Designing a nanobody against a cupin from Alphaproteobacteria

The target is a cupin from Alphaproteobacteria: MNIGTSILFENEKIRIWDFKLAQGQSTELHRHLHDYLFVYVTPDNELSITVPNGRDYVQRSPDGYVGYFELPETEDPQMTHMATNIGKGVHRQILVEFLETKKAYAD

The starting nanobody, numbered sequentially along its chain: DVQLVESGGGLVQPGGSLRLSCAASESISRIPSSAWYRQGPGEQRELVAVIAGRSIIKYADSVKGRFTISRDNAKNMVYLLMSNLRPEDTAVYYCNRGANSPWGQGTQVTVSS

In silico complex, binder last:
Amino acid sequence: MNIGTSILFENEKIRIWDFKLAQGQSTELHRHLHDYLFVYVTPDNELSITVPNGRDYVQRSPDGYVGYFELPETEDPQMTHMATNIGKGVHRQILVEFLETKKAYAD
Amino acid sequence: DVQLVESGGGLVQPGGSLRLSCAASESISRIPSSAWYRQGPGEQRELVAVIAGRSIIKYADSVKGRFTISRDNAKNMVYLLMSNLRPEDTAVYYCNRGANSPWGQGTQVTVSS
Repeated sequence: MNIGTSILFENEKIRIWDFKLAQGQSTELHRHLHDYLFVYVTPDNELSITVPNGRDYVQRSPDGYVGYFELPETEDPQMTHMATNIGKGVHRQILVEFLETKKAYAD
Repeated sequence: DVQLVESGGGLVQPGGSLRLSCAASESISRIPSSAWYRQGPGEQRELVAVIAGRSIIKYADSVKGRFTISRDNAKNMVYLLMSNLRPEDTAVYYCNRGANSPWGQGTQVTVSS
């Protein structure tokens, strides 16, 4: 399951992703199946988050912004989404998945 | 991925108007964004306009007030209405949506003084 652009590191416990979006670009629709965190490493980020079966929103965040998510055991539609970079520059973040937290609904 | 094909370019005098079209192979309402980019001679490709998600629209400062992006879900089309064109708008214009989608051939817009 690709939730980032490329894998930077992986072992049996964690997977670390580099995640990059040029201005105006969107990710594919992706489904989060592990607990994860991210750290934004670019300034002045503005992402439009589209949630086909949930509520769309805009995330505006500075350099160094951290999100941490523990996924519930019942699948949350808000965790299947895509992001579009509507900011003025490139968007980059580092994502970490906690692989030992894979949810039962993933299979 | 959705296939996107650009058309509607041409030669136009300064102050003129053109409407570019972007045809999609699937329903546009499922596309996470639709965006127009342009690349002038010797320049890097730059964002012109984007429709993100259901309703968010953004424009590059250089075209704000002159260009309008729109979407017609019934026809699976995205448009760029360009008004008050200037020589510096001369470029190949591309429609694209995803980081992994290939770029098309684009459509040439030439504004001749």

Every structure and outcome here comes from computation, and none from measurement.

The first design makes A35Y in CDR1, where the binder's alanine just grazes Gly24 in a target loop. If you make this change, predicted binding falls sharply, and the starting design remains the running best. No reliable pose emerges, but a tyrosine ring probably needs more room than there is beside that loop.

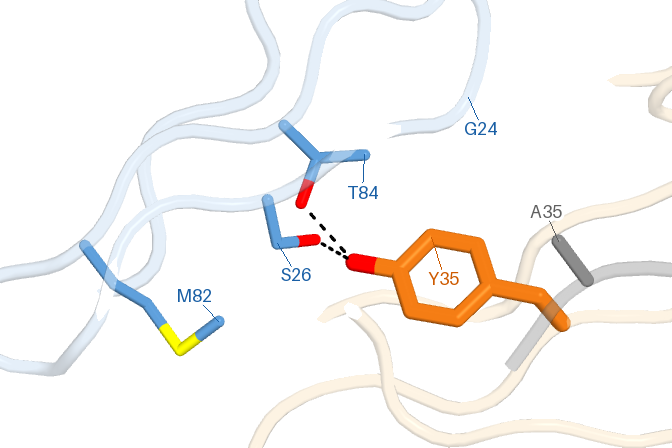
A35Y near target Gly24, Ser26, Met82 and Thr84, with the old side chain gray, the new one orange and target residues blue. Throughout, dashed lines are the polar contacts of just the one model drawn; only those that persist from model to model count as bonds in the text.

The next design pairs P32Y in CDR1 with I56T in CDR2. The proline rests on target Ser26 and Met82, the isoleucine on target Val58. Given these changes, the model expects improved binding, and both pass into the running best. Tyr32 keeps the Met82 contact and reaches target Thr50 and Pro52, while Thr56 only brushes target Ser48, Val58 and Ile86, and the binder's Arg54 stops packing on target Asp56. An aromatic ring spread over proline and methionine is a plausible source of the gain, though the two changes are not separated.

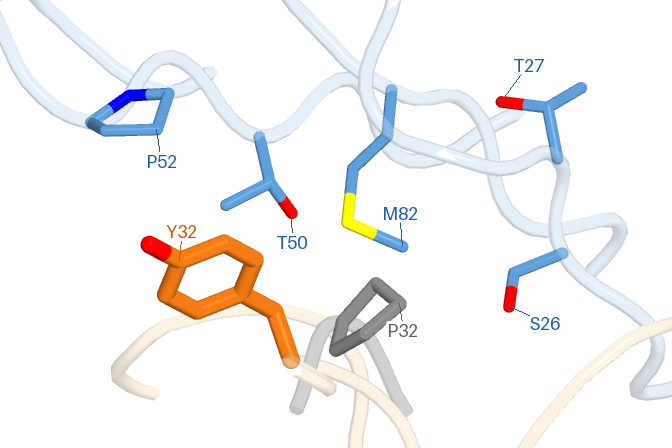
P32Y among target Ser26, Thr50, Pro52 and Met82.

Y32S and S33H replace that tyrosine and its neighbor, a serine that hydrogen-bonds to target Ser26 and lies against Thr84. With both installed, the nanobody is predicted to be an inferior binder, so neither is kept. Ser32 makes no lasting contact, and His33 leans on Ser26 without the hydrogen bond. The binder's Thr56 settles onto target Ser48, but that apparently cannot offset the lost ring, the bulkier residue at 33, or both.

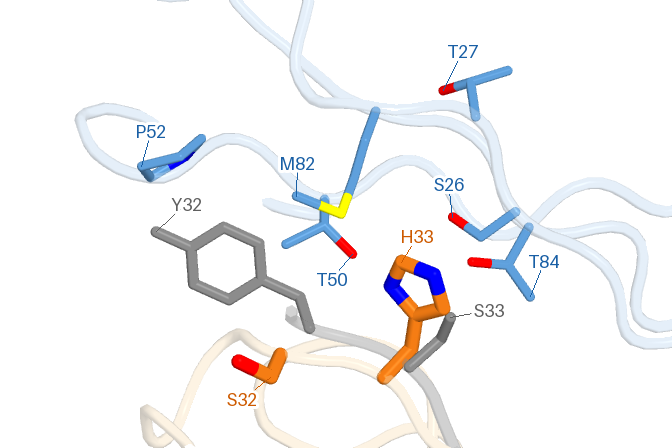
Y32S and S33H with target Ser26, Thr50, Pro52, Met82 and Thr84.

A35R comes with V50P in CDR2. The alanine lightly touches target Gly24, and the valine skims Gly24, Thr84 and Ile86. Make these changes and computed binding goes far down, leaving the running best as it is. The complex cannot be placed with confidence. Arginine may crowd the target loop, and proline may disturb the binder's own strand by removing a backbone NH.

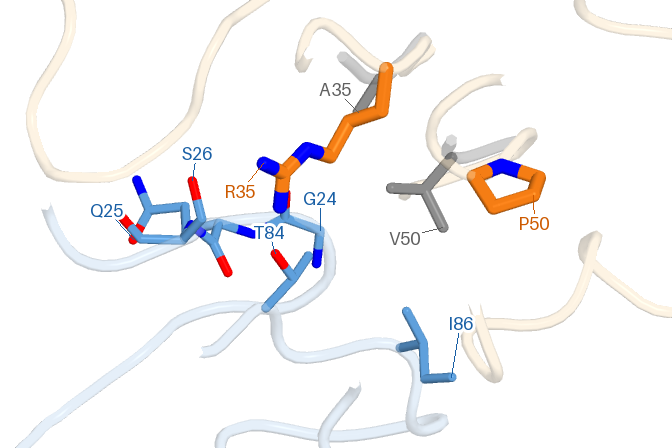
A35R and V50P laid onto the earlier design's pose, near target Gly24, Thr84 and Ile86.

A35S is combined with N100Q in CDR3; the old residues make only glancing contact with target Gly24 and Glu28, respectively. Here the model expects essentially unaltered binding, and the pair is not carried forward. Ser35 sits much as alanine does, suggesting that another small residue fits. Gln100 finds a hydrogen bond to target Gln25, while the binder's Gly53 loses its backbone bond to target Thr50, so gain and loss may cancel.

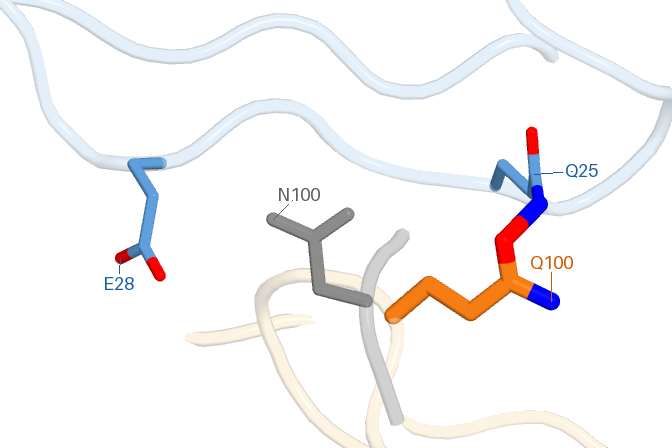
N100Q beside target Gln25 and Glu28.

S33A removes the hydroxyl from the binder serine that bonds to target Ser26 and rests on Thr84. With alanine installed, the prediction is a roughly equivalent binder, and the running best keeps its serine. Ala33 still lies on Thr84, and the binder's Ile31 picks up target Met82. The hydrogen bond appears dispensable, perhaps because water can satisfy the same groups.

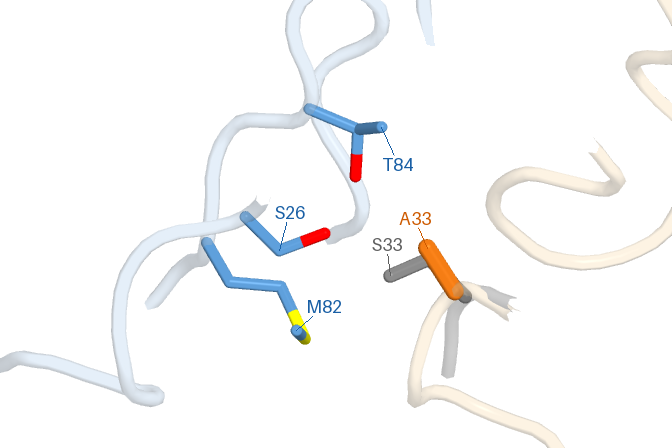
S33A near target Ser26, Met82 and Thr84.

A52T and R54H both fall in CDR2. The alanine sits on target Thr84, while the arginine hydrogen-bonds to the backbone of target Val51 and Pro52 and forms a salt bridge with Asp56. If you make both, modelled binding goes down, and they are dropped. Thr52 adds contact with target Ser48; His54 bonds to Ser48 and lies against Thr50 and Asp56. The binder's Ile31 gains target Leu29, but the salt bridge is gone, as is the bond from binder Gly53 to target Thr50. Histidine, shorter and mostly neutral, is probably a poor substitute for arginine, though Thr52 may share the cost.

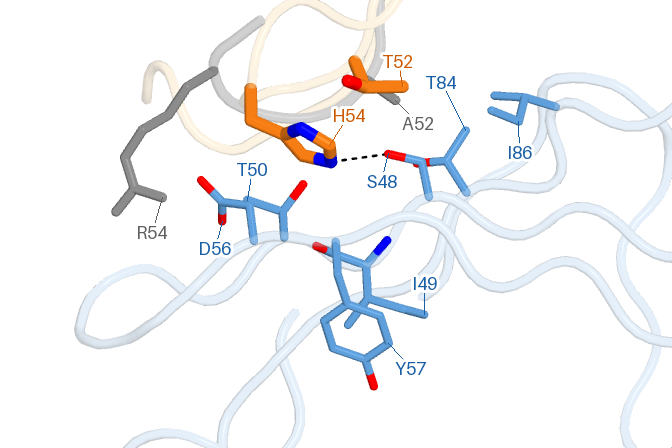
A52T and R54H among target Ser48, Thr50, Asp56 and Thr84.

S33W puts the largest side chain in place of the binder serine next to target Ser26 and Thr84. Given this change, expected binding is greatly diminished, and the serine stays. There is no trustworthy pose to inspect. Since alanine is tolerated and the histidine design loses ground, limited space is the likely explanation.

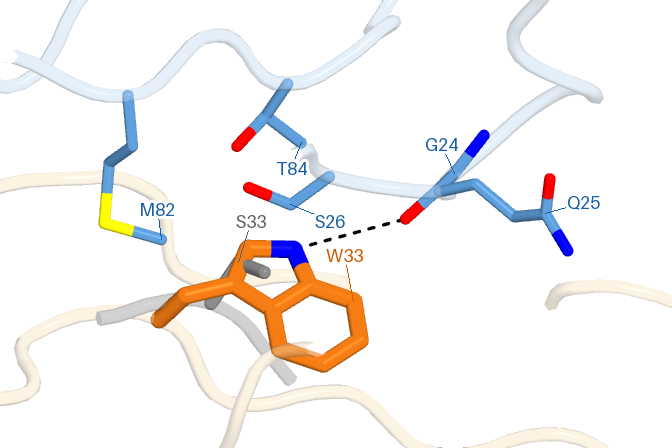
S33W near target Gly24, Ser26, Met82 and Thr84.

G53T adds a side chain to the CDR2 glycine whose backbone hydrogen-bonds to target Thr50. With it installed, the model predicts a weaker binder, so glycine is retained. Thr53 presses against Thr50, and the backbone bond disappears. Glycine probably lets the loop come close to the target strand in a way that a branched residue cannot.

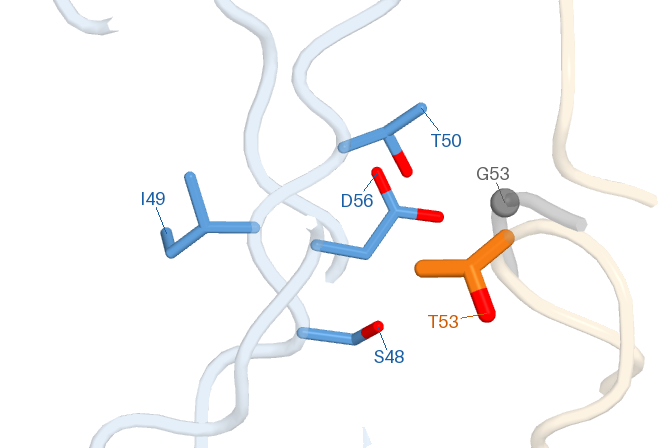
G53T beside target Ser48, Ile49, Thr50 and Asp56.

R54N is paired with G98V in CDR3. The arginine holds target Asp56 and the Val51–Pro52 backbone, while the glycine just reaches target Ser26. Making both lowers predicted binding, and the running best is unchanged. Asn54 bonds to target Ser48 and Thr50 and touches Asp56 without a salt bridge; Val98 meets target Glu28. Binder Val50 and Thr56 pack more closely, but binder Tyr32, Tyr37 and Gly53 each give up a contact. Losing the charge at 54 is a suspect again, although it is never tested alone.

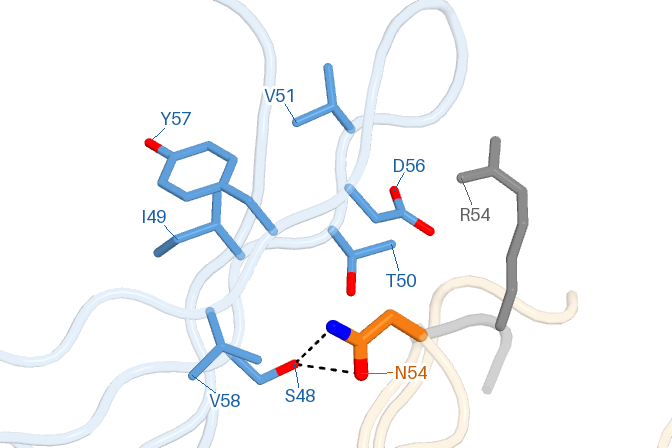
R54N among target Ser48, Thr50, Val51 and Asp56.

A52N replaces the binder alanine that lies on target Thr84. Given this alone, the model expects much poorer binding, and the change is discarded. No dependable pose is found. Asparagine presumably brings too much bulk, and an amide needing partners, to a spot suited to a methyl group; the earlier threonine design is consistent with that.

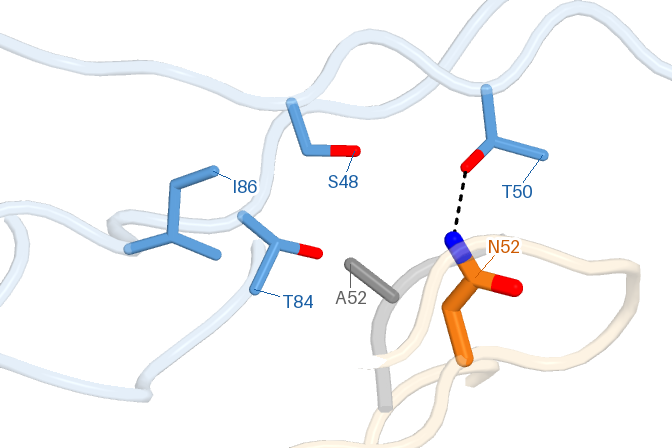
A52N near target Ser48, Thr50, Thr84 and Ile86.

K58R in CDR2 arrives with A99L in CDR3. The lysine forms a salt bridge with target Glu46 and lies along Ile86, and the alanine's backbone bonds to target Gln25 and Ser26. With both installed, the nanobody is predicted to be a superior binder and becomes the running best. Arg58 preserves the lysine's contacts, despite coming near the like charge of target Arg60, while Leu99 only skirts target Gln25, Ser26 and Thr27. These contacts do not explain the gain, and neither change can be credited alone.

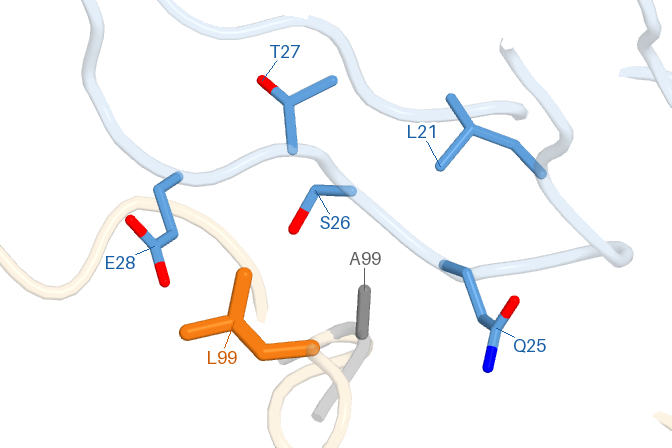
A99L near target Leu21, Gln25, Ser26 and Thr27.

V50R is tried with G53T. The valine lightly contacts target Gly24, Thr84 and Ile86, and the glycine supplies the backbone bond to target Thr50. If you make these changes, computed binding drops steeply, and both are set aside. No convincing pose results. Thr53 is already unfavorable by itself, and a long, charged residue at binder position 50 probably adds crowding.

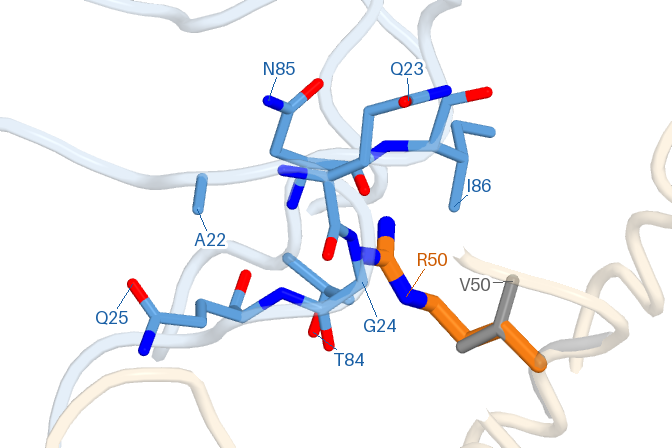
V50R laid onto the earlier design's pose, near target Gln23, Gly24, Thr84 and Ile86.

G98Y puts a ring on the CDR3 glycine that grazes target Gln25 and Ser26. The model expects binding to stay about level, so the running best keeps glycine. Tyr98 lies against target Glu28 and Met82. Binder Tyr37 gains a bond to the target's Gln25 backbone and binder Thr56 packs on Ile86, while binder Ser33 lets go of Ser26. There seems to be room here, but filling it brings no net benefit.

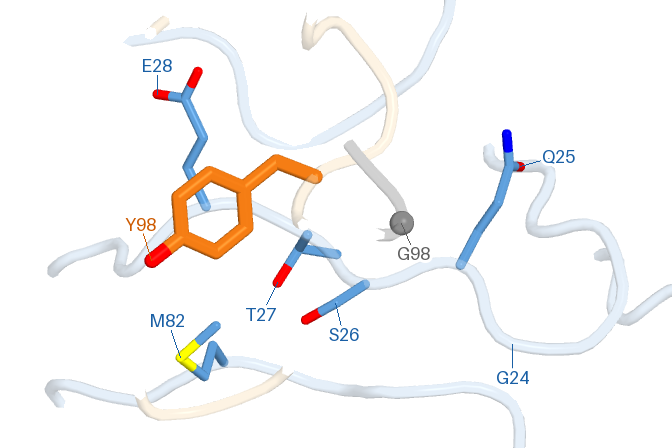
G98Y with target Gln25, Ser26, Glu28 and Met82.

G53N and T56Y alter the glycine bonded to target Thr50 and the threonine that brushes target Ser48, Val58 and Ile86. With this pair installed, the prediction is a far inferior binder, and neither is adopted. The pose is too uncertain to read. A side chain at 53 may again obstruct the close approach of CDR2, and the tyrosine's share is unknown.

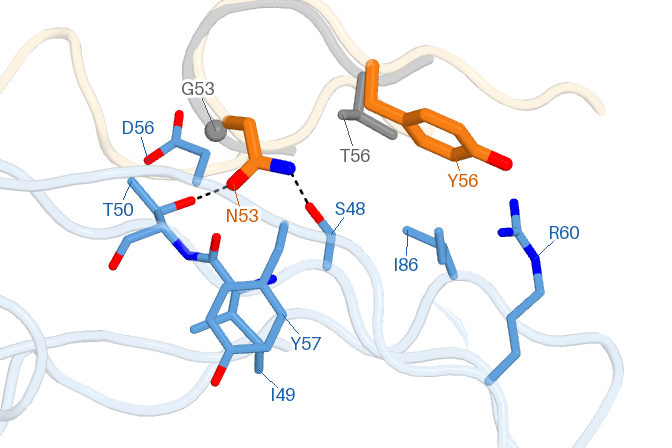
G53N and T56Y near target Ser48, Thr50, Asp56 and Ile86.

S34A changes a CDR1 serine that has no consistent contact with the target. Make it and predicted binding goes up, giving a new running best. Ala34 does not engage the target either, but binder Tyr37 gains a bond to the Gln25 backbone, binder Thr56 packs on Ser48 and Ile86, and binder Ser33 releases Ser26. The effect is presumably indirect, perhaps through the nanobody's internal packing. Similar shifts accompany G98Y without a gain, so they are not a full explanation.

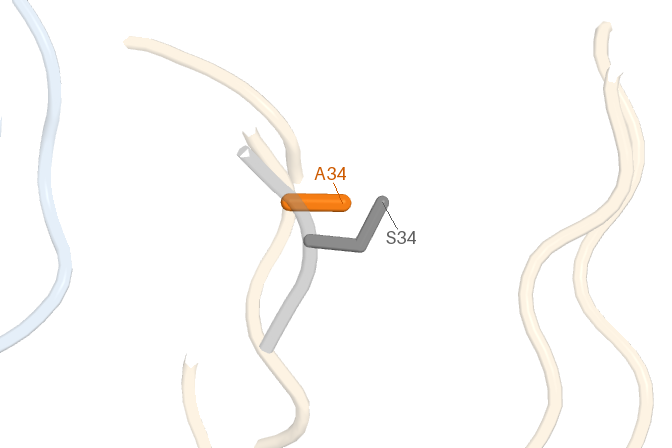
S34A, with no target residue close enough to be drawn.

A35Y returns, now with R58L. The alanine at this stage packs on target Gly24, and the arginine pairs with Glu46 and rests on Ile86, near Arg60. Given these changes, modelled binding is diminished, and the running best stands. The nanobody adopts a different pose: Tyr35 hydrogen-bonds to target Arg15 and His34 and packs on them and Leu33, while Leu58 meets target Tyr105. The move fits the idea that the original site cannot hold a tyrosine at 35, and losing the salt bridge may contribute.

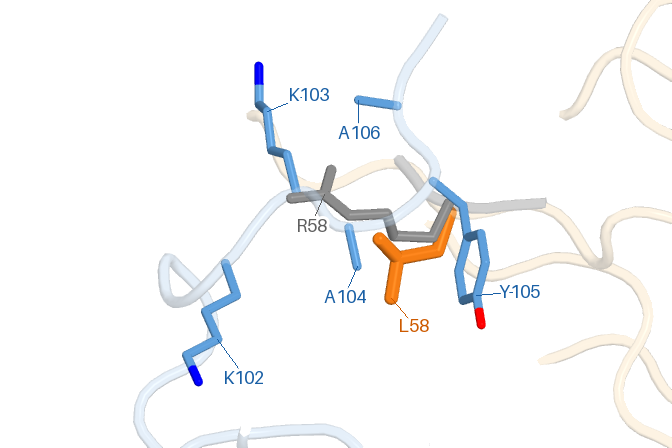
R58L with the old binder laid onto the new pose, near target Lys103, Ala104 and Tyr105.

G53Y and R58Y replace the glycine bonded to target Thr50 and the arginine that engages target Glu46 and Ile86. With both tyrosines installed, the model predicts a much weaker binder, and they are rejected. It offers no credible pose. Crowding at 53 and loss of the charge pair at 58 are both plausible causes.

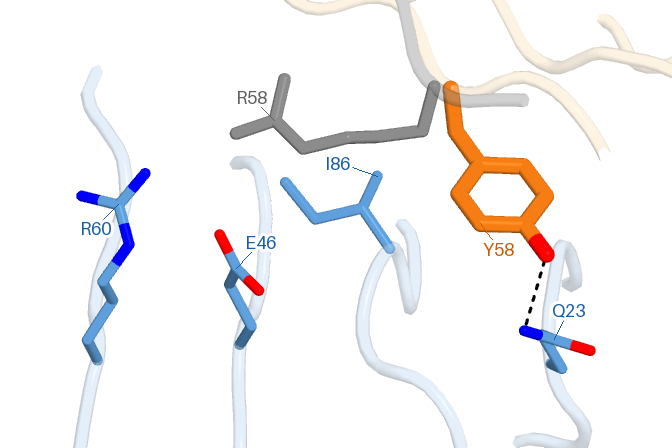
R58Y near target Gln23, Glu46, Arg60 and Ile86.

The best design overall carries P32Y, S34A, I56T, K58R and A99L. It is predicted to bind far better than the start, with moderate confidence in its interface: DVQLVESGGGLVQPGGSLRLSCAASESISRIYSAAWYRQGPGEQRELVAVIAGRSTIRYADSVKGRFTISRDNAKNMVYLLMSNLRPEDTAVYYCNRGLNSPWGQGTQVTVSS

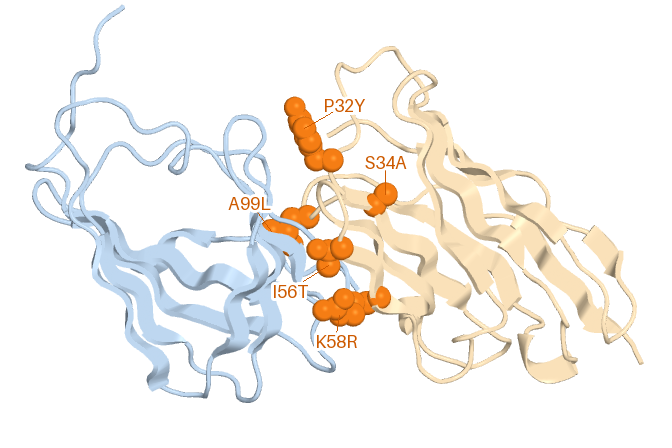
The whole final complex, target pale blue and binder pale orange, with side chains that differ from the start as orange spheres.

The predictions favor a binder that grips the target's Gln23–Glu28 loop together with the neighboring strands. Along that loop, framework Tyr37 bonds to the backbone of Gln23 and Gln25, binder Leu47 and Val50 cover Gly24, and Asn100 bonds to Glu28. Binder Leu99 pairs backbone to backbone with Ser26 and, in the final model, packs on target Leu21. On the strands, the favored arrangement has an aromatic ring at binder position 32 over target Thr50, Pro52 and Met82, and a modest threonine at 56 against Ser48 and Ile86.

Long, positive side chains are favored at binder positions 54 and 58, facing target Asp56 and Glu46, though the evidence comes from paired changes. Framework Asp61 adds a salt bridge to target Lys88.

The clearest preference is for small residues where the proteins come closest: serine or alanine at binder positions 33 and 35, alanine at 52, and glycine at 53, whose backbone meets target Thr50. Alanine is also favored at 34, away from direct contact. The predictions argue against bulk at those close positions, against giving up either positive charge, and, less directly, against proline or arginine at binder position 50. Extra contacts alone, as at binder position 98, need not improve predicted binding.